Q: What surface does this nanobody cover on its target, a peptidylprolyl isomerase from Weeksellaceae?

Target: MKKGLVLFLFFVTGVVFSQTKNNKTYYFFSIAYGQDNEVYVTDVYEASIDNKDIYGKLADRYTKFQNYLLKNGTISSLKEIQTGYEKNYQKKEQAEAEQKYFLSTLEKQQFTAKMINYSL

Starting nanobody: EVQLVESGGGLVQPGGSLRLSCAASGFTLSDYQMHWVRQAPGKGLEWIGRISISGKAFYAPSLKSLVTISRDNSKNTLYLQMNSLRAEDTATYYCVRFNPGRLFDGYDHWGQGTTVTVSS

A: It covers strand residues Y33, Q82 and T83, helix residues Y101, K108 and Q109, and loop residues D36, N37, Q110 and F111. Numbering is sequential along each chain, with no antibody scheme. The structures are predicted, and every binding outcome is computed from them rather than measured.

Q: Is S54R+G101F in the binder harmful or helpful to the complex?

A: Very harmful, by prediction. S54 in CDR2 gives up its hydrogen bond to target D36, while G101 in CDR3, which grazes target Y85 and K87, acquires a bulky ring. No reliable pose emerges, and either change could be responsible.

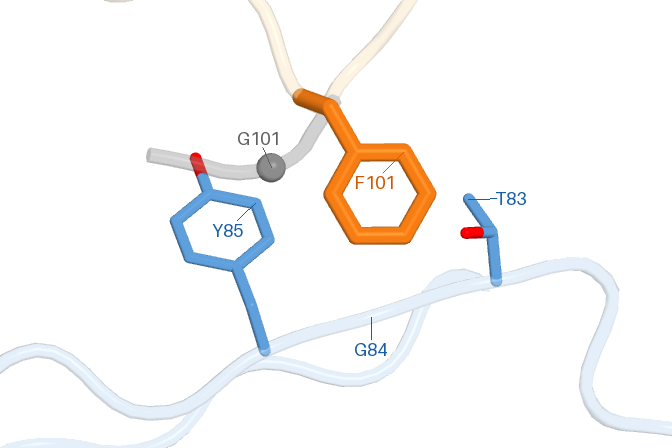
G101F near target T83, G84 and Y85, with the old side chain gray, the new one orange and target residues blue. Each close-up shows one of several predicted models, with close polar atoms joined by dashes; some don't hold up in repeat predictions, and the text doesn't count them.

Q: True or false: R50T would boost affinity.

A: False; predicted affinity drops sharply. R50 in CDR2 hydrogen-bonds to the target backbone at D36, Q109 and Q110 and rests against F111. Threonine is probably too short to bridge those loops.

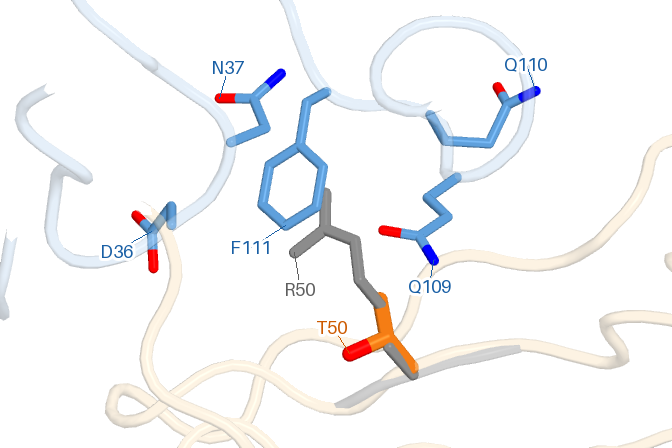
R50T overlaid on the earlier pose, near target D36, Q109 and Q110.

Q: Does R50S+S54M enhance binding?

A: No, it greatly reduces modelled binding. Both original residues hydrogen-bond to target D36. The variant's placement is uncertain, but serine lacks arginine's reach, and methionine lacks serine's hydroxyl.

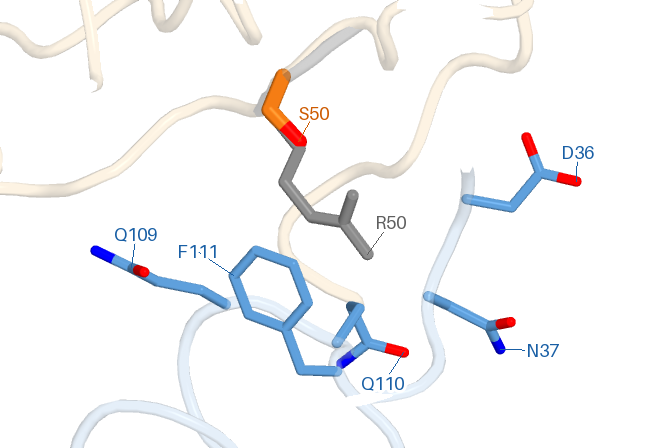
R50S on the earlier pose, beside target D36, Q110 and F111.

Q: Does F98I make a better or a worse binder?

A: A worse one, as modelled. F98 in CDR3 lies against target Y33 and F111. Isoleucine yields no dependable pose, which suggests these aromatic neighbours prefer a broad ring to a branched chain.

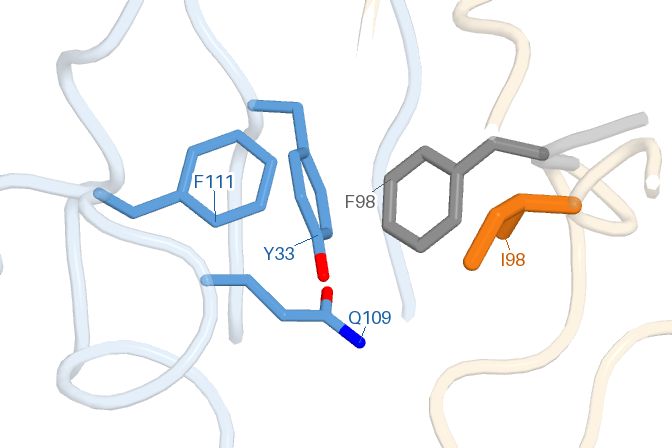
F98I with target Y33, Q109 and F111.

Q: Predict the consequence of F58L+R102Q for target engagement.

A: Probably much weaker engagement. F58 in CDR2 sits against target N37 and Q110, whereas R102 in CDR3 only brushes Y85 and K87. Losing the ring may matter, but this design cannot separate the changes.

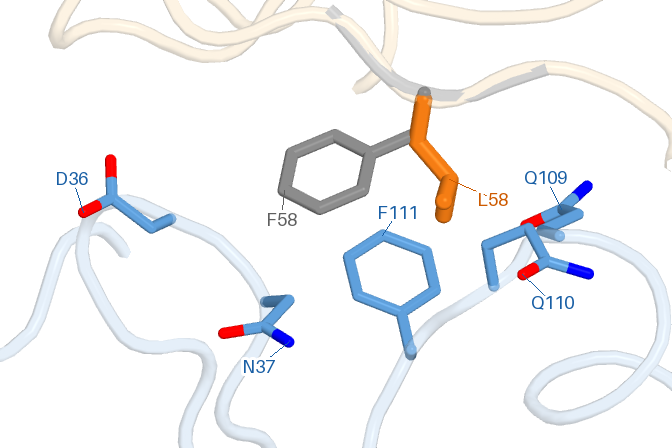
F58L on the earlier pose, near target N37 and Q110.

Q: Would I53K+F98V hurt how the binder sticks?

A: Yes, it's predicted to hurt badly. Lysine puts a charge where I53 in CDR2 meets target Q82, and valine offers target Y33 and F111 less surface than F98 does. Either could explain why the complex has no settled arrangement.

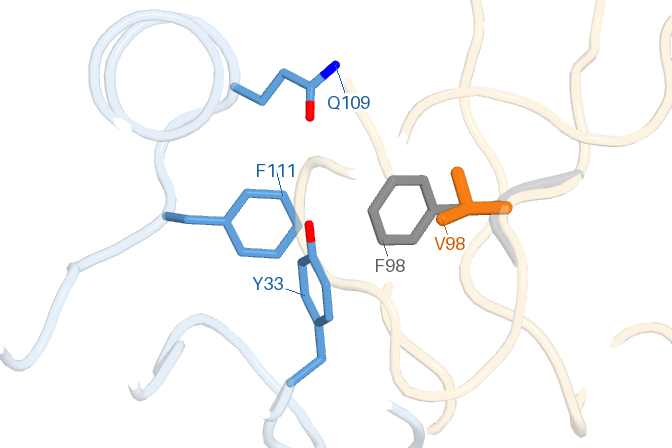
F98V on the earlier pose, beside target Y33 and F111.

Q: Is L103F harmful or helpful?

A: Helpful in the prediction, making this the best design so far. Neither residue holds a steady target contact at this CDR3 position, so direct contacts don't explain the gain. Elsewhere, binder Q33 adds a hydrogen bond to the backbone of target G34.

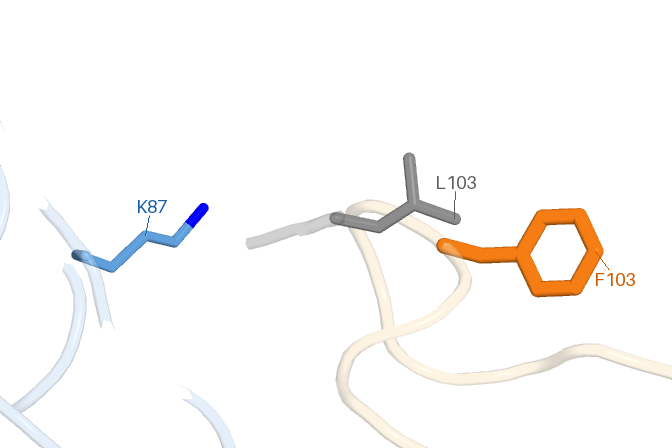
L103F near target K87.

Q: With L103F kept, true or false: R50V+I53N would raise affinity.

A: False; computed affinity falls steeply. Valine cannot supply R50's hydrogen bonds. I53 now nestles against target Q35 and Q82, with a backbone bond to Q35, and polar asparagine may fit there less well.

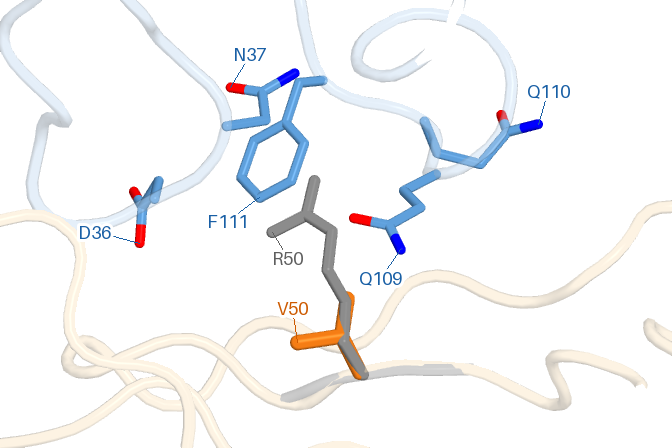
R50V on the earlier pose, facing target D36, Q109 and Q110.

Q: Does Y107N enhance binding?

A: No, predicted binding is far weaker. Y107 in CDR3 hydrogen-bonds to target Q109. Asparagine can form such bonds too, but probably cannot span the same distance.

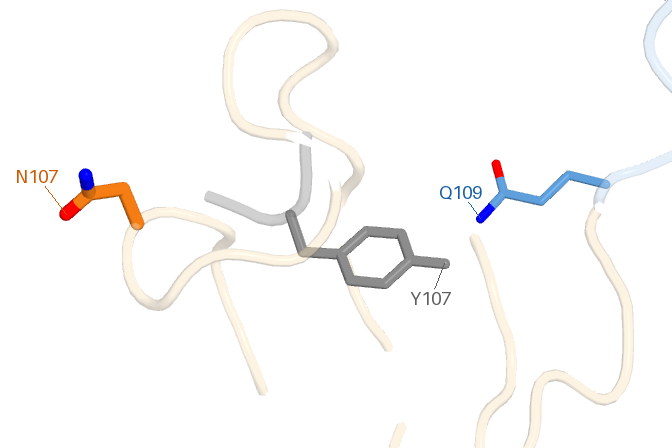
Y107N on the earlier pose, with target Q109.

Q: Is the binder better or worse with S52G+D105N?

A: Better, as predicted, and this becomes the best design so far. In CDR2, S52's hydrogen bond to target D36 disappears, but the backbones of binder I53 and S54 bond to D36 instead, perhaps because glycine makes room. Binder R102 also settles against target Y85. Position 105 in CDR3 has no lasting contact before or after, though neither change can be credited alone.

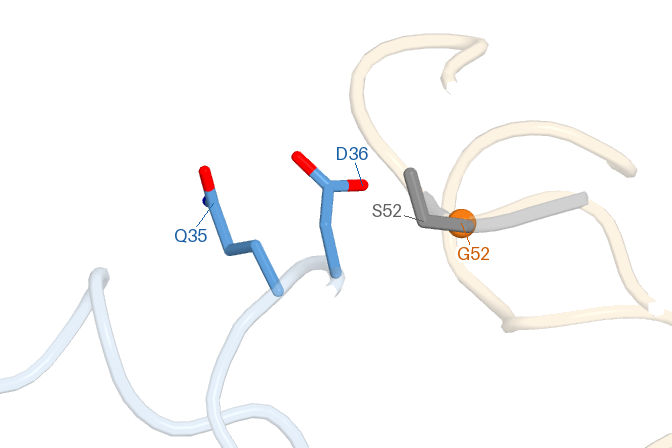
S52G beside target Q35 and D36.

Q: Carrying both forward, what does G101R do to engagement?

A: It probably weakens it greatly. G101 only skims target Y85, and arginine leaves the binder without a convincing placement. The loop, as arranged here, may not accommodate a long side chain.

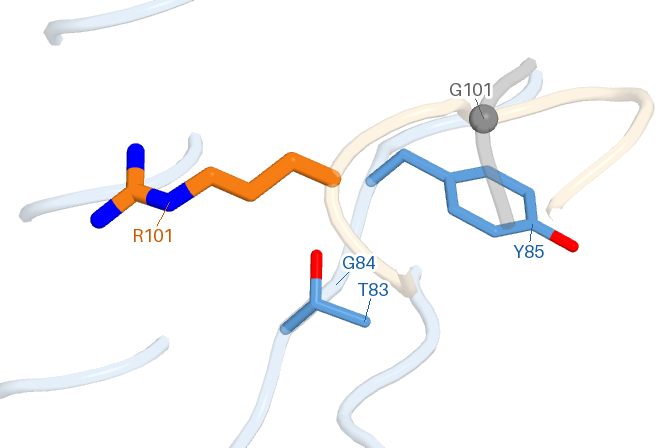
G101R on the earlier pose, near target T83, G84 and Y85.

Q: Would G101R+Y107L hurt binding?

A: Yes, a large loss is expected. The same arginine replaces the glycine near target Y85, and leucine removes the hydroxyl available to target Q109. Since G101R alone is so damaging, leucine's share is unclear.

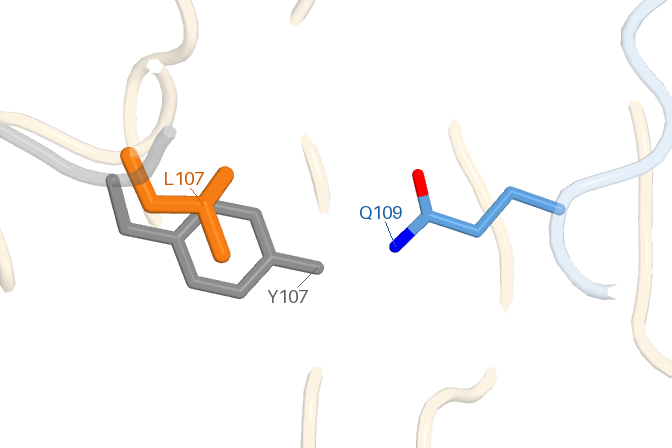
Y107L on the earlier pose, with target Q109.

Q: Does G52T harm or help the complex?

A: It harms the modelled complex. Threonine presses on target D36, which glycine hardly touches. Binder R50 trades its bond to D36's backbone for one to N37, and binder Y59 bonds to Q110, but binder Q33 and W47 lose contacts with G34 and Q110, respectively. Added bulk seems to disturb the surrounding fit.

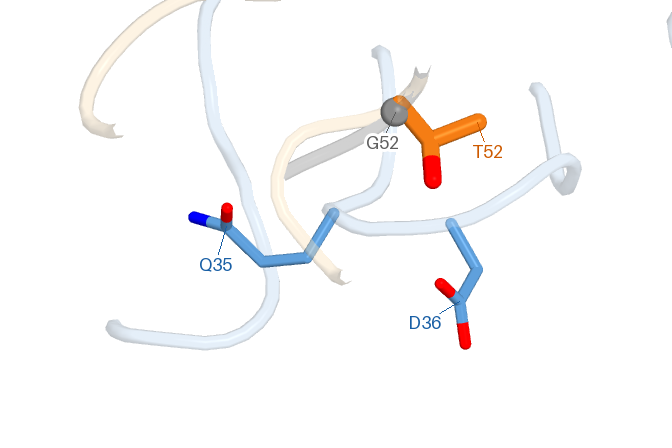
G52T beside target Q35 and D36.

Q: True or false: L29F+F58Y would boost affinity.

A: False; predicted affinity goes far down. Position 29 in CDR1 makes no consistent contact either way. F58 touches target D36, N37 and Q110, while tyrosine keeps only N37. New contacts elsewhere don't compensate; the hydroxyl may fit poorly, or F29 may disturb the binder itself.

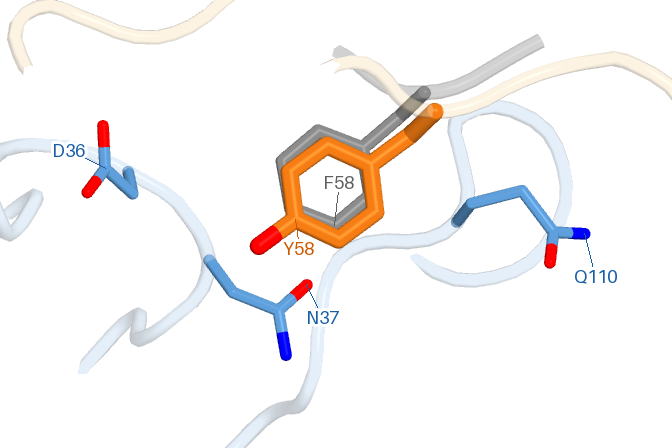
F58Y with target D36, N37 and Q110.

Q: Does R50F+F103N improve binding?

A: No, computed binding is much reduced. A phenyl ring might still cover target F111, but cannot reproduce R50's hydrogen bonds. Asparagine also replaces the beneficial F103, which here only grazes target Y55.

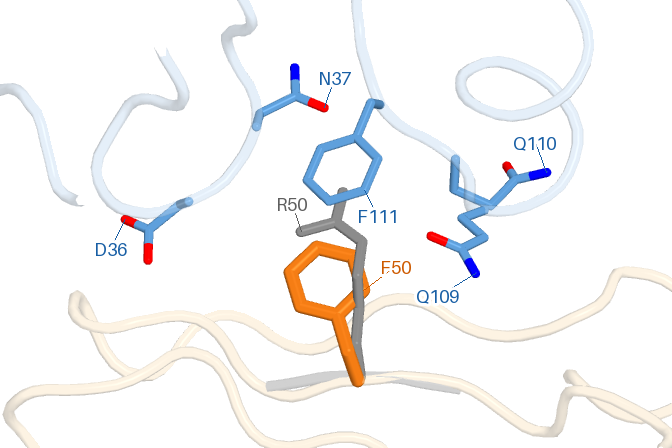
R50F on the earlier pose, near target D36, Q110 and F111.

Q: Does F104P give a better or a worse binder?

A: A worse one, by prediction. Proline meets target Y101, whereas F104 in CDR3 has no stable contact at this stage. Contacts form with target N37, Q109 and Q110, but binder Q33 and I53 lose their hold on target G34 and Q35, apparently a poor exchange.

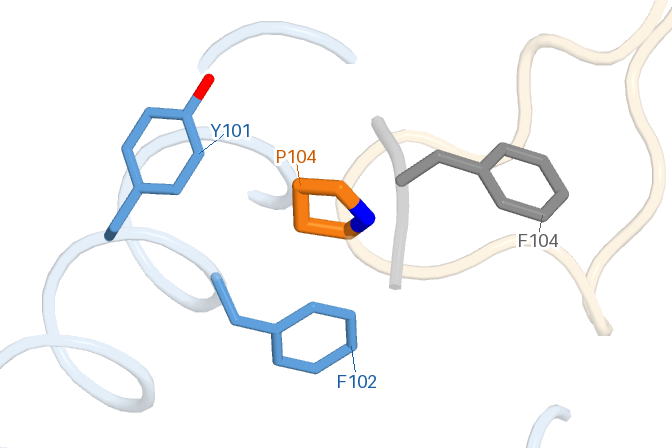
F104P near target Y101 and F102, with the old binder laid onto the new pose.

Q: What should I53L+G101E do to engagement?

A: Probably weaken it severely. I53 fits against target Q35 and Q82, its backbone bonding to Q35 and D36. Leucine alters that shape, while glutamate adds bulk and charge near target Y85. Without a trustworthy pose, the cause stays open.

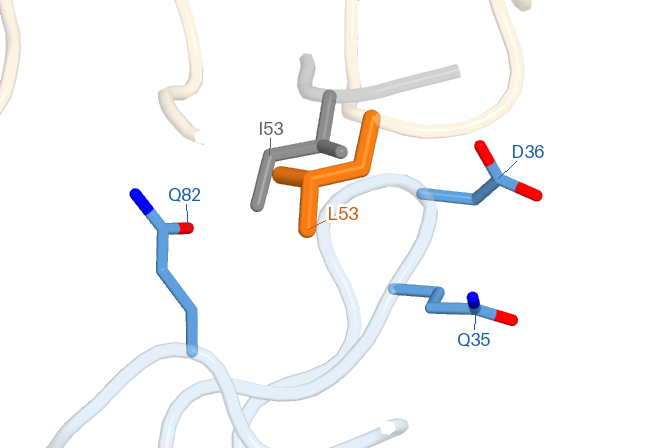
I53L with target Q35, D36 and Q82.

Q: Would F98L+P100Y hurt the binder's grip?

A: Yes, it's predicted to hurt greatly. F98 contacts target Y33 and F111, and P100 in CDR3 lies on Y33, T83 and Y85. Replacing both the flat ring and the rigid proline plausibly spoils the fit around Y33.

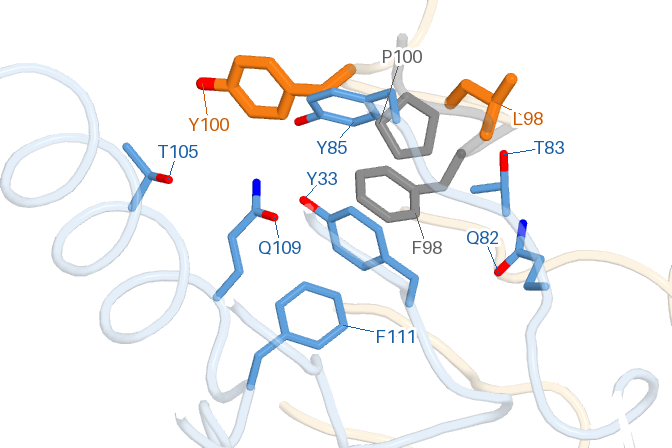
F98L+P100Y on the earlier pose, near target Y33, T83, Y85 and F111.

Q: Is G101R+F104P harmful or helpful?

A: Helpful, as modelled, and both are kept. The pose shifts: where glycine only skims target Y85, R101 hydrogen-bonds to T83 and the backbone of G84. P104, unlike F104, rests on target Y101, and its backbone bonds to T105. Contacts elsewhere are traded as with F104P alone. Each change is harmful separately, so proline may reshape the loop in a way that gives arginine a place.

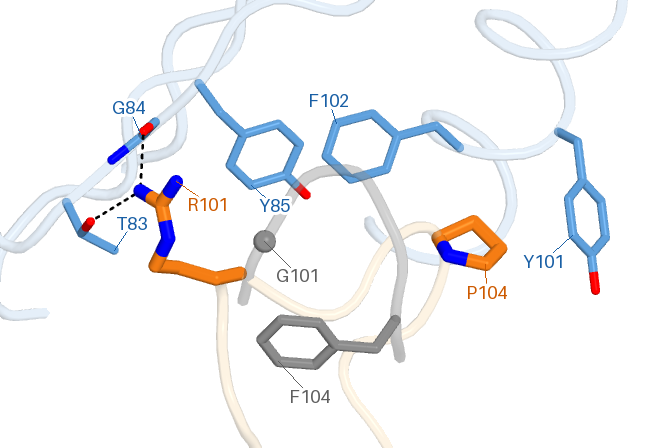
G101R+F104P with target T83, G84, Y85, Y101 and F102.

Q: Which design is best overall?

A: S52G+G101R+L103F+F104P+D105N, predicted to bind far better than the start, with a confidently modelled interface. Its sequence is: EVQLVESGGGLVQPGGSLRLSCAASGFTLSDYQMHWVRQAPGKGLEWIGRIGISGKAFYAPSLKSLVTISRDNSKNTLYLQMNSLRAEDTATYYCVRFNPRRFPNGYDHWGQGTTVTVSS

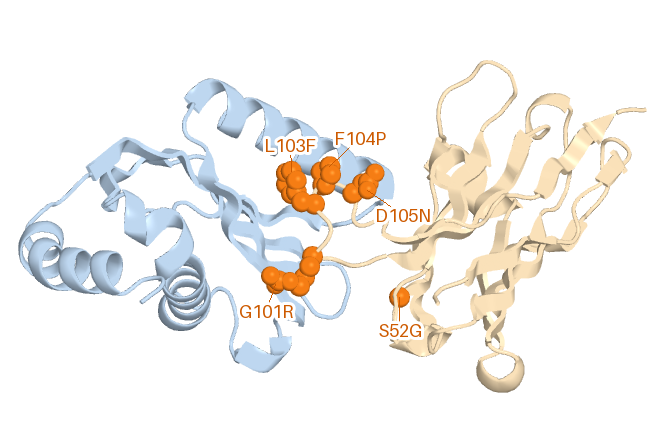
The whole final complex, target pale blue and binder pale orange, with side chains that differ from the start as orange spheres.

Q: What does this target want from a binder?

A: The predictions favor long hydrogen-bonding side chains and flat rings around target Q109 to F111. Binder R50 bridges that backbone to target N37, Y107 reaches Q109, F98 lies on Y33 and F111, and F58 covers N37. Framework W47, never varied, rests along target K108 to Q110.

In CDR3, they favor P100 against target Y33 and T83, and R101 paired with P104 to engage strand and helix together. In the final pose, binder F103 occupies a largely hydrophobic patch including target F29, I31, Y85 and F102, while N105 meets T105.

They favor glycine over threonine at binder position 52, and disfavor shortening R50, F98 or Y107, or enlarging position 101 without P104. Changes within one loop are worth judging together, since two predicted losses can combine into a gain.